Designing a minibinder for an archaeal MoaD family protein

An arginine on one of the target's helices offers a long, positively charged side chain to a site otherwise built largely of strands and loops. The target is an archaeal MoaD family protein, or possibly one domain of it, and the binder is a helical chain of 77 residues. Every structure here is computed, and every effect on binding is a prediction rather than a measurement.

Target: MIHIQVRVFATLRKYLPAEFTLKIKKGTEIGKLFNLIFNRFPEAKESITSETEKDLYSRYILLKNGRNIVHLEKKKTILEKGDTISIFPPIGGGQLPTVSSF

Starting binder: QEFGLNADSEKILYQAGQDYDRAEANKSKLTIKEVERLKTRYTKLIAKNPDISKDTIDAVFSMLMTLLQIAEKAEAQ

This is the structural model for those sequences.
């Protein structure tokens, strides 16, 4: 088991703590991250998943240690011991590139 | 260039998160002018710290754009 730090920003702080740690299996892909978050904070799931139920990785910005996962292995990016994962909701007028298009 | 989370990127993310929270807590009084001052401050800070990753910069500005939408709504009331 390894520990990672998760930080959420902006409107996500209405539903989740600003910072928290997750204990995860070594080799876990970031594509599992929202499932792990919702297992720990089940009431946040409904508030974060929209009526569209689109892939959350297409809507949200995820940085692994300051680098957007679209520049890494996307949803297959491996989480490593001591990683800081920062999560930001989309803005209304435009959307940064996402990993959902796989 | 890829980066990892360096000290400058960590500081600017931390500060932007705090600035967002303060503005959100006072959202009924948030003005467009206040958000523009934040944008100017972060633009200058980024210019002085070239090691801040582009992905971090984009995330900071996405939060500022959300604040702008909030301020626009508050001023329209």
């Amino acid at each position: 088991m390894i520990h990672i730090q998760v930080r959420v920003f902006a409107t996500l702080r209405k539903y989740l703590p600003a910072e928290f740690t997750l204990k995860i299996k070594k080799g876990t892909e970031i594509g599992k991250l929202f499932n792990l978050i919702f297992n720990r904070f089940p009431e946040a799931k409904e508030s974060i998943t929209s009526e569209t139920e689109k892939d959350l990785y297409s809507r949200y910005i995820l940085l692994k240690n300051g680098r957007n996962i679209v520049h890494l292995e996307k949803k297959k990016t491996i989480l490593e011991k001591g990683d800081t994962i920062s999560i930001f909701p989309p803005i209304g007028g435009g959307q940064l590139p996402t990993v959902s298009s796989f | 260039q890829e980066f990892g989370l360096n000290a400058d990127s960590e500081k600017i993310l931390y500060q932007a998160g705090q600035d967002y929270d303060r503005a959100e807590a006072n959202k009924s009084k948030l003005t467009i002018k206040e958000v523009e001052r934040l944008k100017t401050r972060y633009t200058k800070l980024i210019a002085k710290n070239p090691d801040i990753s582009k992905d971090t910069i984009d995330a900071v500005f996405s939060m500022l754009m959300t604040l702008l939408q909030i301020a626009e709504k508050a001023e329209a009331q």

All swaps are in the binder. Each mutant is made from, and compared with, the incumbent, meaning the best design so far.

Gly17, in the binder's first helix, makes a backbone hydrogen bond to the target's Arg13. Is the binder weaker or stronger with Gly17Leu? Far weaker, by prediction, and no reliable complex emerges. Glycine has no side chain, so it probably allows a close approach that leucine obstructs. The starting design remains the incumbent.

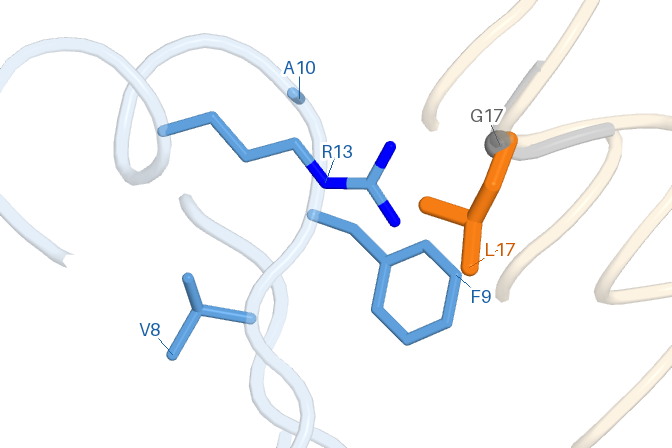
Gly17Leu overlaid on the incumbent's pose near target Phe9, Ala10 and Arg13, with the old side chain gray, the new one orange and the target's residues blue. The close-ups each come from a single predicted structure, whose polar contacts are dashed; the description keeps to bonds found in a majority of the models.

Binder Gly17, Gln18 and Asp21 all meet target Arg13: the first through its backbone, the second glancingly, the third by packing and a salt bridge. Is Gly17Ser with Gln18Pro and Asp21Asn harmful or helpful? Very harmful, apparently, as the mutant cannot be modelled on the target with confidence. Proline disrupts helices, asparagine lacks the charge for a salt bridge and serine adds bulk, so any of them could be responsible.

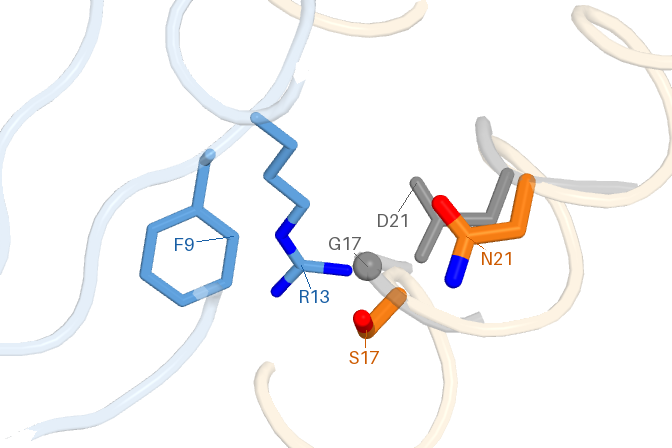
Gly17Ser and Asp21Asn overlaid on the incumbent's pose beside target Phe9 and Arg13.

Binder Gln18 only grazes target Arg13. Is Gln18Asp, alone, likely to gain or lose affinity? It is predicted to lose a great deal, leaving no dependable pose. So faint a contact does not explain this, although aspartate's poor fit within helices may contribute.

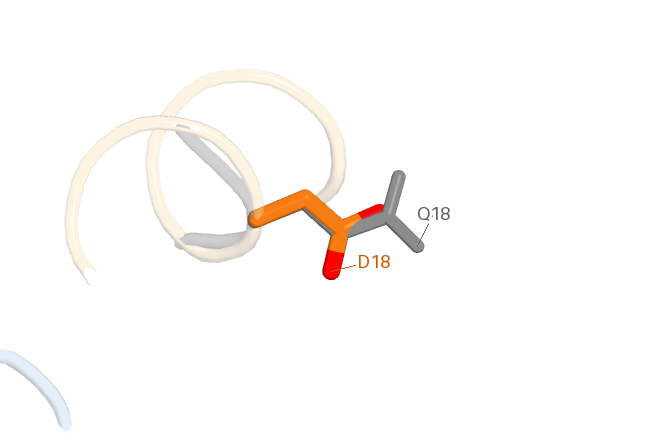
Gln18Asp overlaid on the incumbent's pose, with no target residue near enough to draw.

Binder Leu13 rests against target Phe9 and Phe88, while Ser9 and the third helix's Asp58 have no lasting contact. How does Ser9Asn with Leu13Ile and Asp58Ser alter recognition of the target? Predicted recognition worsens sharply, and the binder's placement becomes uncertain. Isoleucine branches next to the backbone and might fit the aromatic patch poorly, but it is not tested separately.

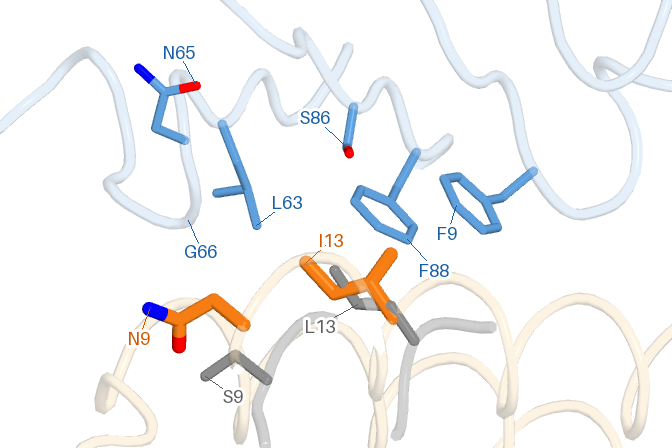
Leu13Ile and Ser9Asn near target Phe9, Leu63, Asn65, Gly66 and Phe88.

Binder Asp21 lies against target Arg13 and pairs with its charge. Does Asp21Thr on its own weaken or strengthen binding? The prediction is much weaker binding, with no convincing complex. Threonine is short and neutral, so loss of the salt bridge is the likely cost.

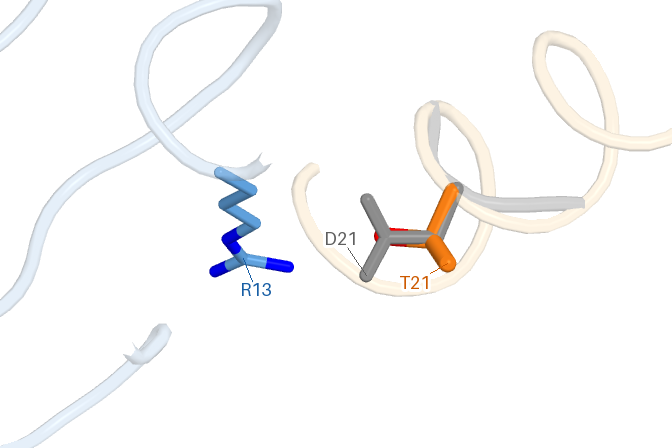
Asp21Thr overlaid on the incumbent's pose next to target Arg13.

Phe61, in the binder's third helix, makes no consistent contact with the target. Does Phe61Tyr harm or help? It appears very harmful, and the computed pose is no longer trustworthy. The swap adds only a hydroxyl group, and the contacts offer no explanation.

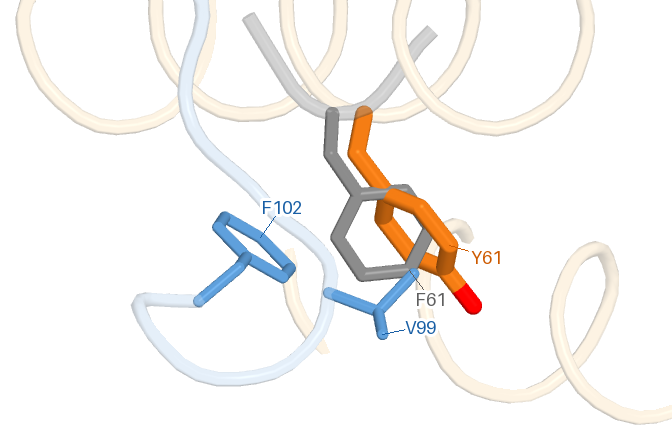
Phe61Tyr with target Val99 and Phe102.

Binder Gln69 brushes target Gly92 and Gly93, and Asp21 holds its salt bridge to Arg13. Should Asp21Thr with Gln69Lys gain or lose affinity? A large loss is expected, with no settled binding position. Asp21Thr does as much alone, so little can be learned about the lysine except that it brings no rescue.

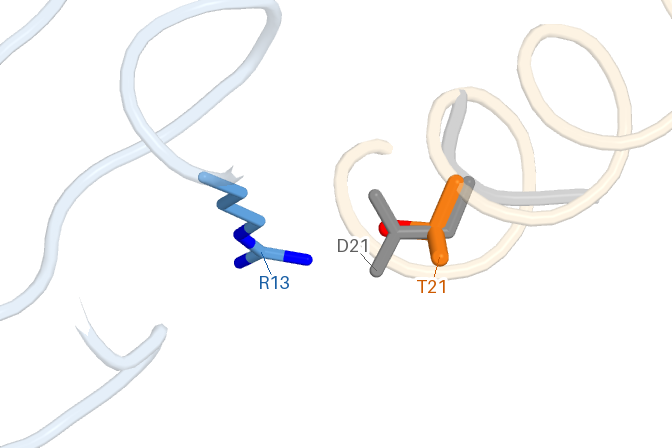
Asp21Thr, from the mutant that also carries Gln69Lys, overlaid on the incumbent's pose beside target Arg13.

Ala59 in the binder's third helix nestles against target Phe88, and Gln18 skims Arg13. What does Gln18Asp with Ala59Leu do to recognition? Modelled recognition becomes far worse, and no firm pose is found. Leucine may be too large for the space over Phe88, but Gln18Asp is enough by itself to give this result.

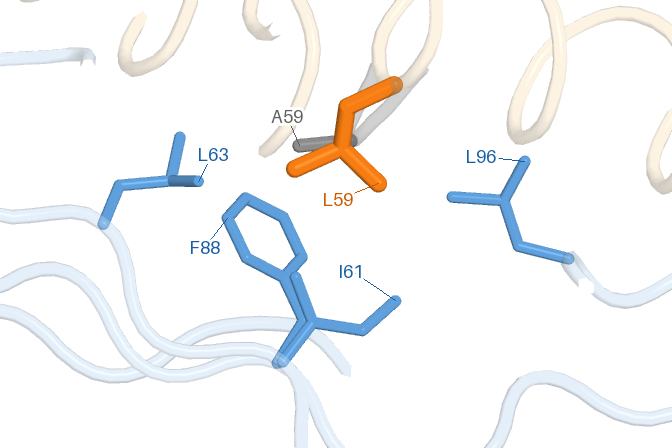
Ala59Leu among target Ile61, Leu63, Phe88 and Leu96.

Binder Asp21 pairs with target Arg13, the loop residue Ser53 hydrogen-bonds to the backbone of Gly66, and Met63 leans on Phe9 and Phe88. Is binding weaker or stronger with Asp21Tyr, Ser53Tyr and Met63Ile? Much weaker, the prediction says, with no credible complex. Large rings replace small polar groups and a rigid branch replaces flexible methionine, so the damage could come from any of these positions.

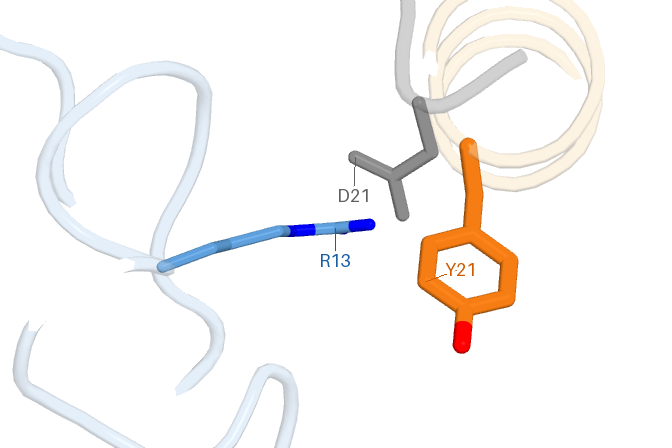
Asp21Tyr beside target Arg13.

Ser9, in the binder's first helix, has no stable contact with the target. Is Ser9Asn alone harmful or helpful? Very helpful, according to the prediction, and this mutant becomes the incumbent. Asn9 packs against target Gly66, probably because it reaches a loop that serine is too short to touch. This also suggests that the earlier mutant containing it suffered from Leu13Ile, Asp58Ser or their combination.

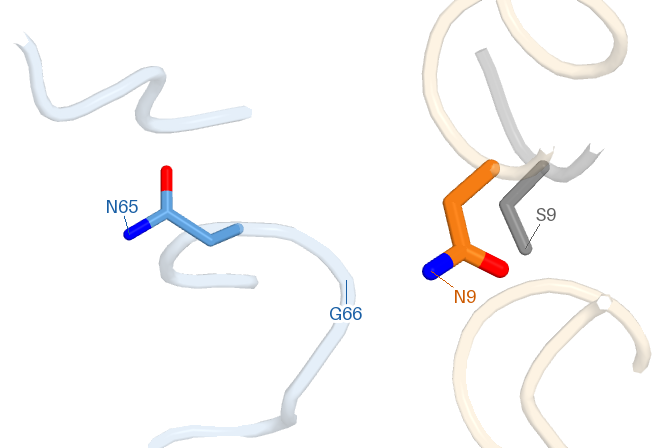
Ser9Asn facing target Asn65 and Gly66.

In the new incumbent, Glu10 makes a salt bridge and a backbone hydrogen bond with target Arg7 and lies against Thr84, while Tyr14 lightly touches Arg7 and Glu19. Is Glu10Asn with Tyr14Lys likely to gain or lose affinity? It is predicted to gain, and both swaps are carried forward. Asn10 keeps the Thr84 contact and hydrogen-bonds to target Asn65, whose backbone now bonds to binder Asn9. Binder Leu13 moves from the phenylalanines to target Leu63, Ser62 meets Leu96, and Lys27 is no longer near the like charge of the target's own Lys14. The new lysine packs on Arg7 despite their shared positive charge. Better hydrogen bonding around Asn65 may outweigh that repulsion and the lost salt bridge, though neither swap can be credited alone.

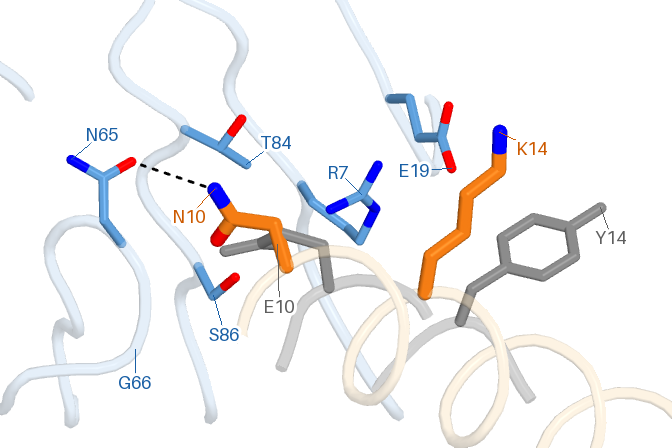
Glu10Asn and Tyr14Lys near target Arg7, Glu19, Asn65 and Thr84.

Binder Asn6 touches target Asn65 and hydrogen-bonds to Arg67, and Gly17 still bonds to Arg13. Asp55 packs on Arg67 and Asn68, with hydrogen bonds to the Asn68 backbone and His71. How does Asn6Asp with Gly17Tyr and Asp55Glu change recognition? It deteriorates severely in the prediction, which cannot place the binder reliably. Crowding at position 17 would agree with the Gly17Leu result, but the longer glutamate could also overshoot Asp55's partners, and Asn6Asp cannot be cleared.

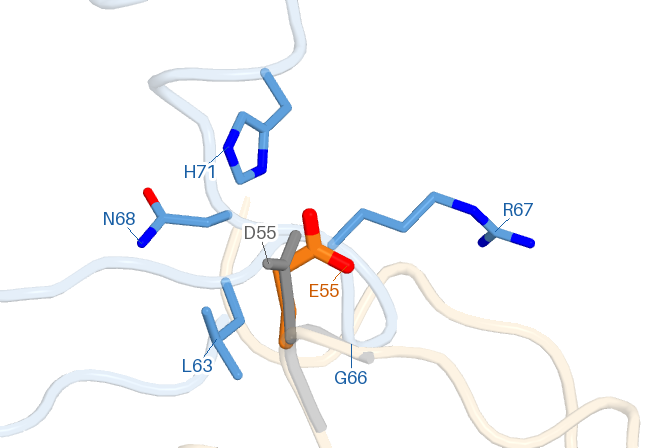
Asp55Glu overlaid on the incumbent's pose by target Arg67, Asn68 and His71.

Toward the target's C-terminus, binder Asp58 grazes Leu96, Pro97 and Thr98, and Phe61 now rests on Phe102. Is the binder weaker or stronger with Asp58Ser and Phe61Tyr? Weaker, as computed. Ser58 packs on target Leu96, Tyr61 on Val99 and Phe102, and Leu64 on Phe102. Binder Leu13 regains Phe88, but Met63 loses both Phe9 and Phe88. Contacts with the tail may be poor compensation for that hydrophobic packing, and the incumbent stays.

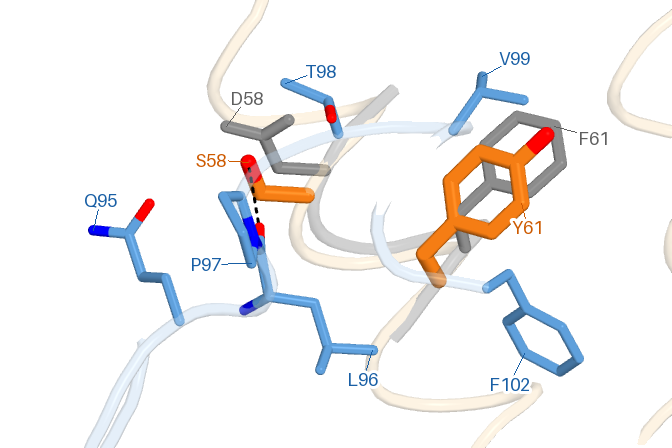
Phe61Tyr and Asp58Ser along target Leu96, Pro97, Val99 and Phe102.

The incumbent's Asp21 is still salt-bridged to target Arg13, and its Asp58 just reaches the tail. Is Asp21Thr with Asp58Ser harmful or helpful? Harmful, the prediction suggests, though this time a complex holds with threonine present. Thr21 hydrogen-bonds to Arg13, while Ser58 packs on Leu96 and bonds to the Pro97 backbone. Nearby contacts shuffle: binder Ala16 and Tyr20 gain Phe9 and Arg13 respectively, and Asn10 loses Thr84. A neutral hydrogen bond is probably a poor substitute for the charge pair, consistent with Asp21Thr alone. Neither swap is kept.

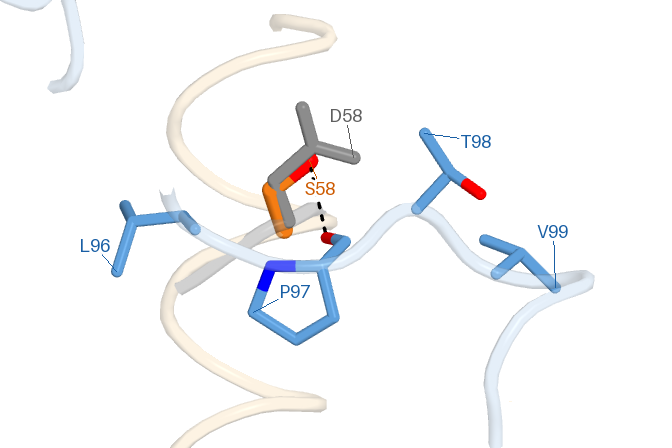
Asp58Ser beside target Leu96, Pro97 and Thr98.

Binder Asn9 hydrogen-bonds to the backbone of target Asn65 and sits against Gly66. Would Asn9Tyr gain or lose affinity? It is expected to lose heavily. Tyr9 packs on both residues and bonds to Asn65, but no longer to its backbone. Its neighbours pay: binder Asn6 loses Asn65, and Asn10 loses Asn65 and Thr84. New contacts from Asn10 to Arg7 and Leu13 to Phe88 do not make up for it. The ring seems to displace a network that the smaller amide supports, so Asn9 stays.

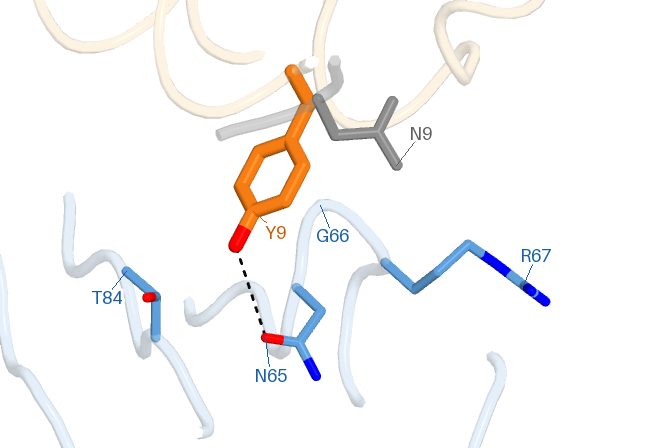
Asn9Tyr near target Asn65, Gly66, Arg67 and Thr84.

At the incumbent's N-terminus, Glu2, Gly4 and Leu5 have no persistent target contacts, although Leu5 met Asn65 in the starting design. How does Glu2Ser with Gly4Lys and Leu5Ala affect recognition? Predicted recognition improves, and the incumbent takes on all three. Ser2 and Lys4 stay clear of the target, and Ala5 only brushes Arg67. Further along, binder Asn10 gains a backbone hydrogen bond with Arg7, and Lys14 a salt bridge with Glu19. The benefit looks indirect, perhaps from a steadier first helix once glycine is replaced, but no swap is isolated.

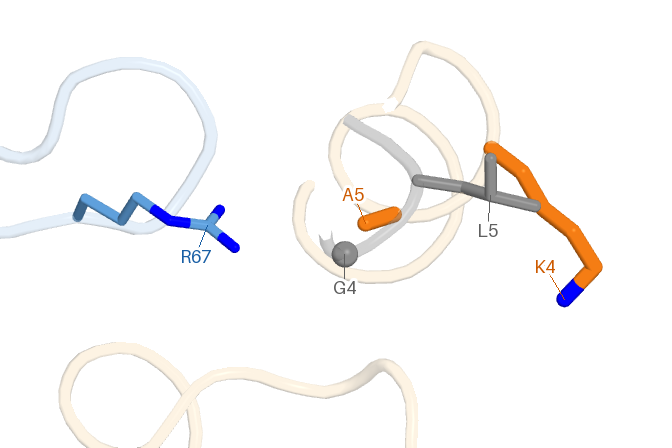
Leu5Ala and Gly4Lys with target Arg67.

Thr66, in the binder's third helix, makes slight contact with target Ile91 and Gly92. Is binding weaker or stronger with Thr66His? Neither, as predicted binding is about the same. His66 packs on Ile91, while Asn10 loses its backbone bond with Arg7. The gain and loss may cancel, and the incumbent keeps its threonine.

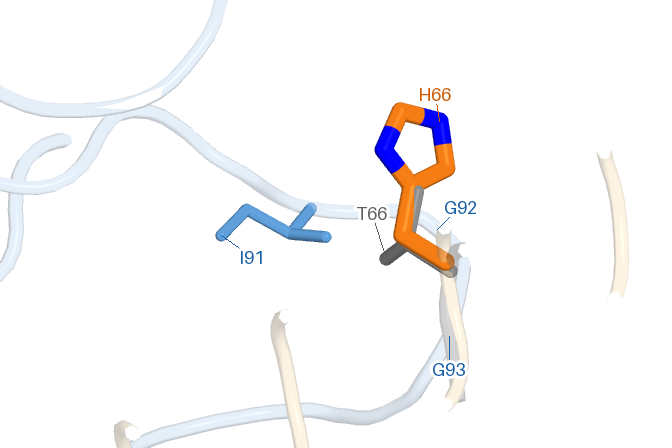
Thr66His beside target Ile91, Gly92 and Gly93.

The best design overall therefore carries Glu2Ser, Gly4Lys, Leu5Ala, Ser9Asn, Glu10Asn and Tyr14Lys. It is predicted to bind far better than the start, with a confidently modelled interface.

Final binder: QSFKANADNNKILKQAGQDYDRAEANKSKLTIKEVERLKTRYTKLIAKNPDISKDTIDAVFSMLMTLLQIAEKAEAQ

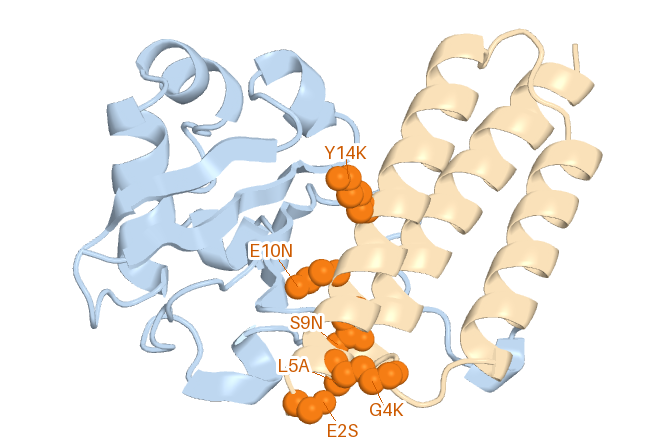
The final complex, with the target pale blue, the binder pale orange and the side chains that differ from the start as orange spheres.

What does this target want from a binder? The predictions favor compact polar side chains at its Asn65 and Gly66 loop. The clearest case is asparagine at binder position 9, which outdoes both serine and tyrosine and is flanked by Asn6 and Asn10. At target Arg13 they favor glycine at position 17, leaving room for a backbone hydrogen bond, and aspartate at 21 for a salt bridge. Lysine at 14 can pair with target Glu19, though its merit is seen only alongside other swaps.

The favored design also covers the target's hydrophobic patch, with Leu13 on Leu63, Ala59 on Phe88, and Met63 on Phe9 and Phe88. Its Ser53 and Thr56 hydrogen-bond to the Gly66 backbone, and Asp55 to Asn68 and His71. None of these binder residues is varied alone, so their exact requirements are less certain.

The predictions argue against bulk at positions 9 and 17, loss of the negative charge at 21, aspartate at 18 and tyrosine at 61, the last two for unclear reasons. Extra contact with the target's tail or Ile91 brings no predicted gain in mutants that give up contacts elsewhere.